Scientist: What is the target?

Colleague: A cytoplasmic protein from Enterobacterales, possibly just one domain of it. The site combines a helical surface near its N terminus with neighbouring loops. All structures and outcomes here are computed, not measured.

Scientist: The target sequence is MMRTPENVILSALGNGGRIKSFYRRAVQGPQSAKTQLADGYVLDLPGERGEVILSHVDFLSVKTKLVETEACEQAVGNTRFGGSTWVLQHESDD

The starting binder, a nanobody, is QVQLQESGGGLVQAGGSLRLSCAASGSIFKNNAFGWYRQAPGKQREFVAISLGGYTLYAGSVKGRFTISRDNAKNTVYLQMNSLEPEDTAVYYCNVFRRRRLYWGQGTQVTVSA

Both are numbered sequentially, without an antibody scheme. In the first mutant, N32L+R101H, the binder's CDR1 Asn32 and CDR3 Arg101 have no lasting target contact to lose. What happens?

Colleague: Predicted binding is much weaker, with no reliable placement on the target. The contacts don't explain why.

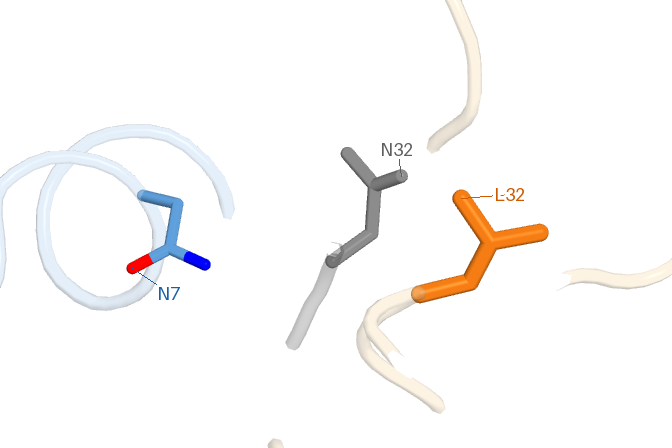
N32L near target Asn7, with old side chains gray, new ones orange and target residues blue. Dashes in these pictures mark polar contacts in a single prediction; the text counts only contacts that most of the models share.

Scientist: What about L52V+F97W? The binder's CDR2 Leu52 rests on target Pro5 and Val8, and CDR3 Phe97 on target Leu10, Ser11, Gly14 and Leu88.

Colleague: Predicted affinity decreases sharply, and no clear pose emerges. Valine may fall short of its partners, or tryptophan may crowd the helix.

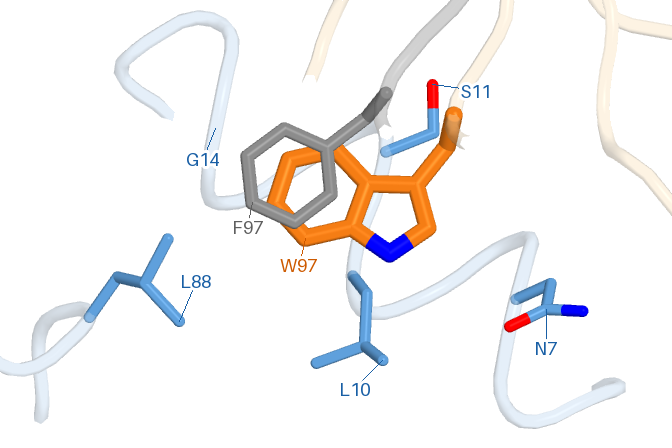
F97W overlaid on the earlier pose, beside target Leu10, Ser11 and Gly14.

Scientist: And A33L+F97L+R100D? Besides Phe97, this replaces CDR1 Ala33, against target Val8, and CDR3 Arg100, against target Lys65 and Glu91.

Colleague: That is expected to hurt badly, leaving the binder's position uncertain. Leucine may be too bulky at 33 or a poor substitute for the ring at 97, and aspartate could repel Glu91.

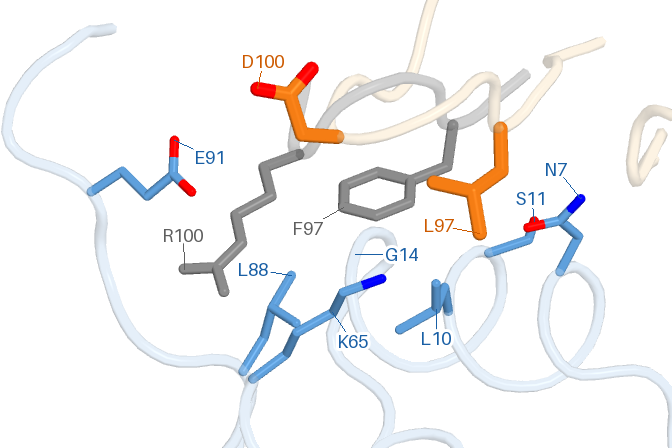
F97L and R100D overlaid on the earlier pose, with target Leu10, Ser11, Lys65 and Glu91.

Scientist: N31Y+A33L again changes the residue against target Val8, along with CDR1 Asn31, whose backbone hydrogen-bonds to target Asn7.

Colleague: The mutant is far less likely to bind, by the model, and has no dependable pose. A backbone bond needs no particular side chain, so added bulk seems the likelier problem.

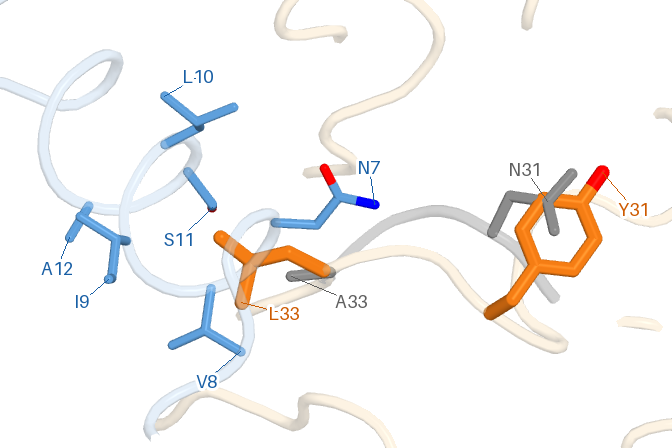
N31Y and A33L overlaid on the earlier pose, near target Asn7 and Val8.

Scientist: How does A59K+F97N fare? CDR2 Ala59 touches target Glu48, and Phe97 covers the target helix around Leu10.

Colleague: Predicted binding is greatly reduced, without a settled arrangement. Lysine could in principle pair with Glu48, but it may not fit, and asparagine gives up the ring's hydrophobic surface.

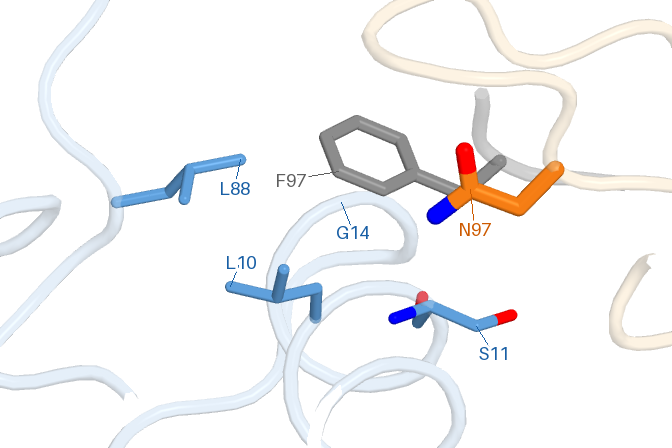
F97N beside target Leu10, Ser11, Gly14 and Leu88.

Scientist: In L57V+A59G+N95V, CDR2 Leu57 starts against target Val52 and Ala59 against target Glu48, while CDR3 Asn95 hydrogen-bonds to target Asn15.

Colleague: Predicted affinity decreases steeply, and the model cannot place the binder with confidence. Shorter side chains may loosen the loop contacts, and valine's side chain cannot hydrogen-bond to Asn15.

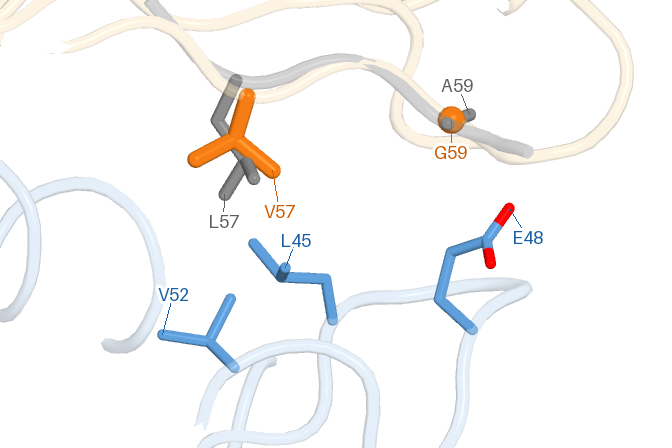
L57V and A59G overlaid on the earlier pose, with target Leu45, Glu48 and Val52.

Scientist: What of Y55L+R100K? CDR2 Tyr55 lies over target Thr4, Pro5 and Val8, and Arg100 meets target Lys65 and Glu91.

Colleague: Predicted binding is far weaker, with no trustworthy pose, so the start remains the best design so far. The charge is preserved, which suggests that shape matters, whether tyrosine's ring or arginine's flat tip.

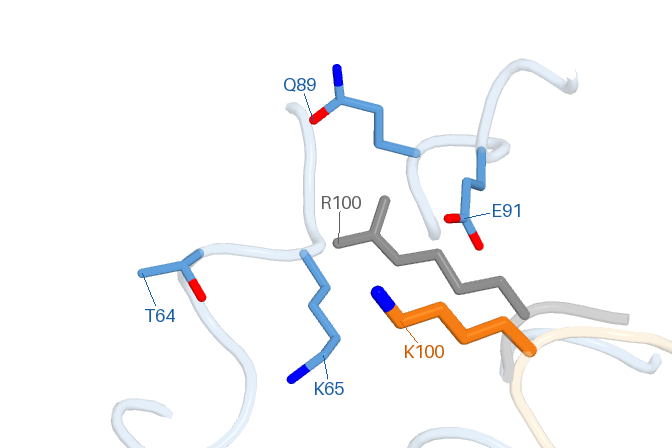
R100K near target Lys65 and Glu91.

Scientist: And I28N+Y55F+L102N? CDR1 Ile28 has no regular target partner, Tyr55 covers target Thr4, Pro5 and Val8, and CDR3 Leu102 leans on target Asn15.

Colleague: Predicted binding is greatly improved, and all three substitutions carry forward. The binder's Asn102 still touches target Asn15 and now hydrogen-bonds to it and to target Ser11, including the serine's backbone. Phe55 keeps tyrosine's partners and adds target Met2, while Asn28 makes no lasting contact.

Elsewhere, the binder's Phe97 gains target Asn7, Asn31 loses its bond to that residue, and packing fades between binder Phe47 and target Pro46 and between binder Ala59 and target Glu48. An amide plausibly suits the polar Ser11 and Asn15 better than leucine does, but no substitution can be credited alone.

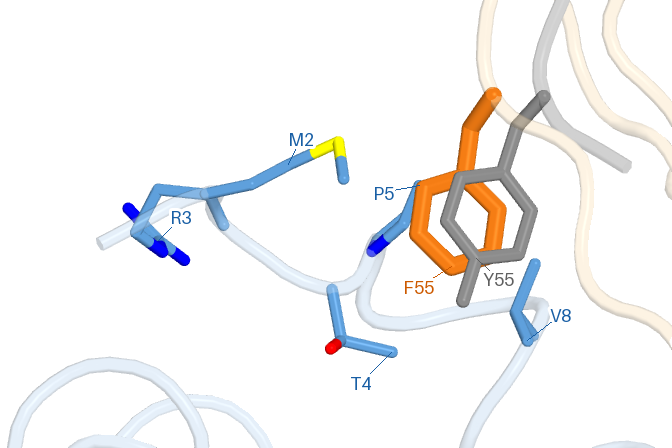
Y55F with target Met2, Thr4, Pro5 and Val8.

Scientist: From that design, what does F55N+A59Y+N95D do? Phe55 covers the target's Met2, Thr4, Pro5 and Val8, Ala59 only grazes target Glu48, and Asn95 bonds to target Asn15.

Colleague: It is expected to hurt considerably, and no convincing pose remains. Possible causes are lost hydrophobic cover at 55, crowding at 59, or a partly buried charge at 95.

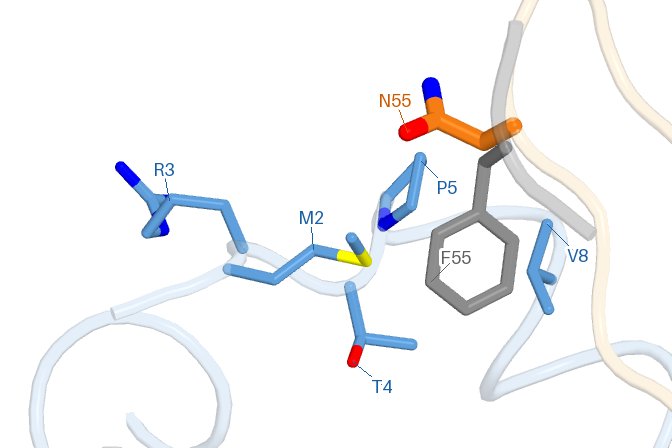
F55N near target Met2, Thr4, Pro5 and Val8.

Scientist: Take L52I+N95S+F97N. Leu52 sits on target Pro5 and Val8, Asn95 bonds to target Asn15, and Phe97 now rests on target Asn7, Leu10 and Ser11.

Colleague: By the model, this mutant is much less likely to bind, and its placement is unresolved. Isoleucine branches nearer the backbone, serine has less reach, and asparagine lacks the ring. Any of these could spoil the fit.

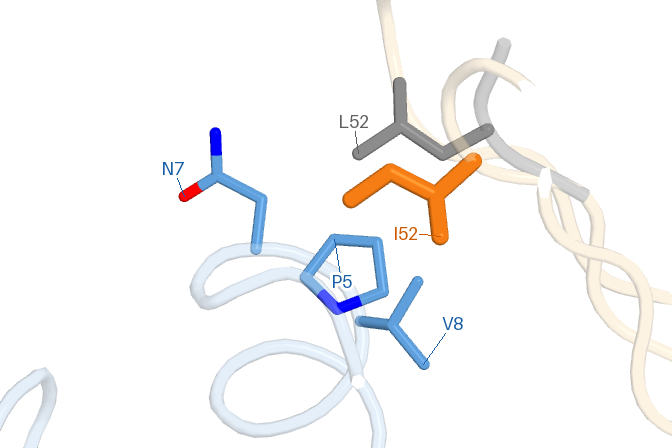
L52I overlaid on the earlier pose, beside target Pro5, Asn7 and Val8.

Scientist: What about A59V+N102D? Ala59 brushes target Glu48, and Asn102 hydrogen-bonds to target Ser11 and Asn15.

Colleague: Predicted affinity decreases markedly, with no firm pose. Aspartate resembles asparagine in shape but is charged and cannot donate a side-chain hydrogen bond, as a backbone carbonyl would require. Valine's bulk may contribute too.

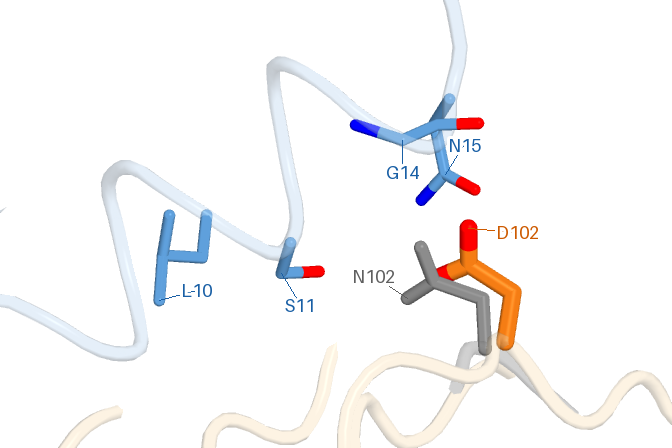
N102D overlaid on the earlier pose, with target Ser11 and Asn15.

Scientist: R98H+R99N+N102F changes CDR3 Arg98 and Arg99, neither in steady contact with the target, along with Asn102, the partner of target Ser11 and Asn15.

Colleague: Predicted binding is strongly reduced, and the binder finds no well-defined position. Phenylalanine cannot make the amide's hydrogen bonds, a plausible cause, though the other substitutions could alter the loop.

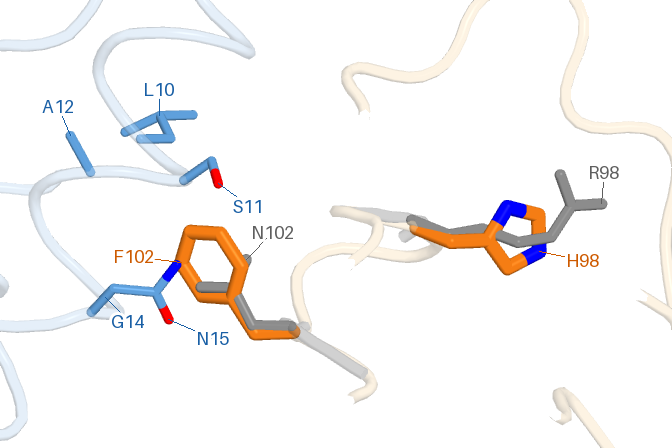
N102F and R98H overlaid on the earlier pose, near target Ser11, Gly14 and Asn15.

Scientist: And F55I+F97Q? One ring covers target Met2, Thr4, Pro5 and Val8, the other target Asn7, Leu10 and Ser11.

Colleague: Predicted binding is much weaker than for the best design so far, and the pose is uncertain. Broad, flat side chains probably cover these patches better than branched or flexible ones.

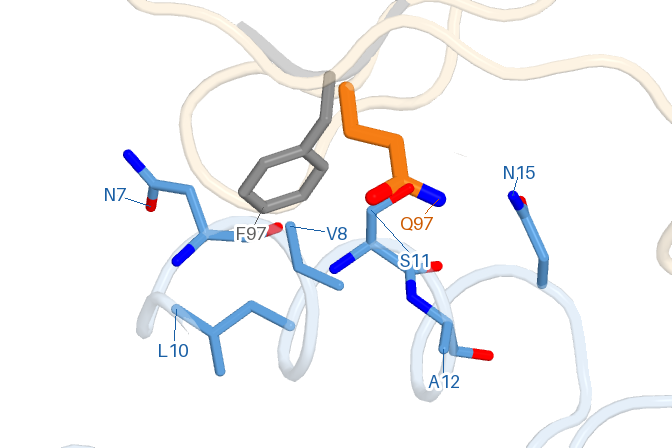
F97Q overlaid on the earlier pose, beside target Asn7, Leu10 and Ser11.

Scientist: How about F29I+R98H? Neither CDR1 Phe29 nor CDR3 Arg98 touches the target consistently.

Colleague: Predicted affinity increases, and both substitutions are kept. Neither new residue makes a lasting contact, although the binder's Ala33 regains its packing against target Val8. The loops may settle differently, but the contacts offer little explanation. R98H also appears in the mutant with R99N and N102F, so it probably is not the sole cause of that loss.

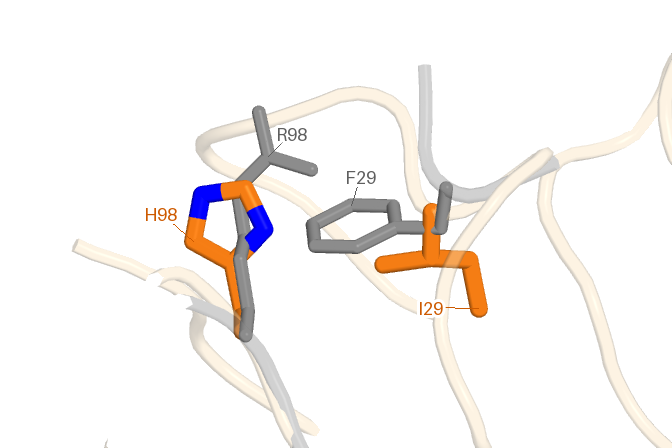
F29I and R98H, with no target residue close enough to be drawn.

Scientist: Building on that, what does A59Y+N102Y do? Ala59 is against target Glu48 again, and Asn102 still bonds to target Ser11 and Asn15.

Colleague: The pair is expected to hurt a great deal, with no credible pose. Tyrosine can hydrogen-bond, but its hydroxyl lies much farther out than asparagine's amide, and either ring may be too large.

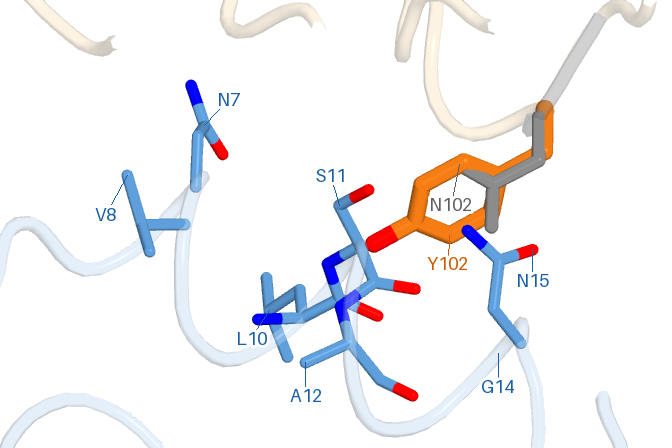
N102Y overlaid on the earlier pose, with target Ser11 and Asn15.

Scientist: And A33N+L52Y+R100K? Ala33 touches target Val8, Leu52 touches target Pro5 and Val8, and Arg100 lies against the like-charged target Lys65.

Colleague: Predicted binding is heavily reduced, again without a reliable placement. Larger, more polar residues may fit poorly around Val8, and lysine leaves the like charges unrelieved.

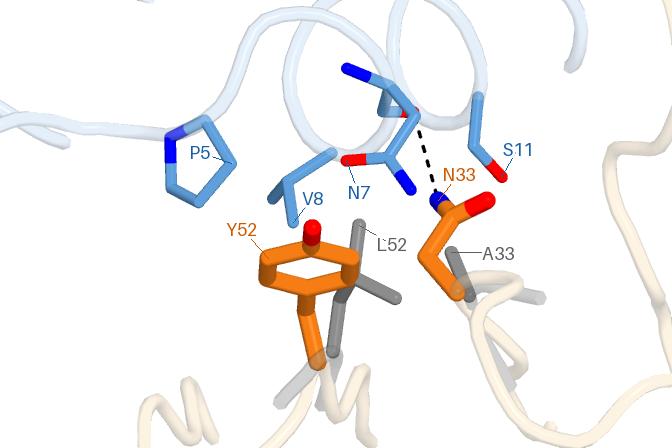
L52Y and A33N near target Pro5, Asn7, Val8 and Ser11.

Scientist: Which design is best overall?

Colleague: The one carrying I28N+F29I+Y55F+R98H+L102N. Its predicted binding is far stronger than the start's, though the modelled interface is only moderately confident.

Its sequence is QVQLQESGGGLVQAGGSLRLSCAASGSNIKNNAFGWYRQAPGKQREFVAISLGGFTLYAGSVKGRFTISRDNAKNTVYLQMNSLEPEDTAVYYCNVFHRRRNYWGQGTQVTVSA

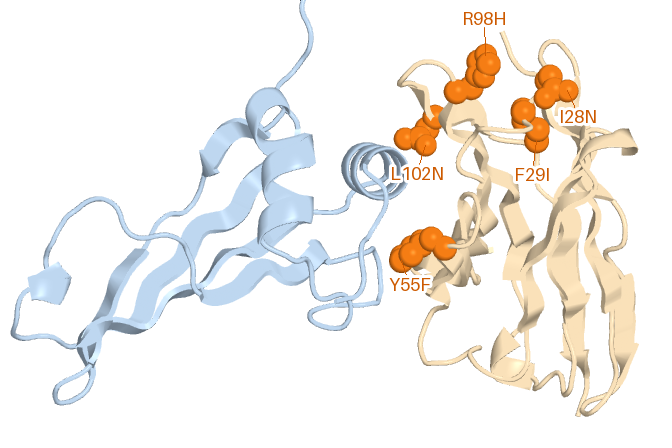
The final complex, with the target pale blue, the binder pale orange and side chains that differ from the start as orange spheres.

Scientist: So what does this target want from a binder?

Colleague: The predictions favor hydrophobic cover around the target's Pro5 and Val8, supplied by the binder's small Ala33, aliphatic Ile50 and Leu52, and aromatic Phe55. They also favor Phe97 over target Asn7, Leu10 and Ser11.

Target Asn15 appears to want neutral hydrogen-bonding partners: the binder's Asn95, framework Tyr37, and Asn102, which also bonds to target Ser11. Framework Trp104 packs against Asn15 as well. On the target's loop side, binder Phe47 and Leu57 cover Leu45 and Val52, while the backbones of binder Phe47 and Gly60 bond to target Pro46 and Glu48.

The predictions argue against enlarging the binder's Ala33 or Ala59, reshaping Leu52, removing the ring at 55, replacing Phe97 or Asn95, and putting an acid or a ring at 102. Arg100 stays despite its like-charged neighbour, since no mutant replacing it fares well. Every substitution comes with others, so these are inferences from combinations.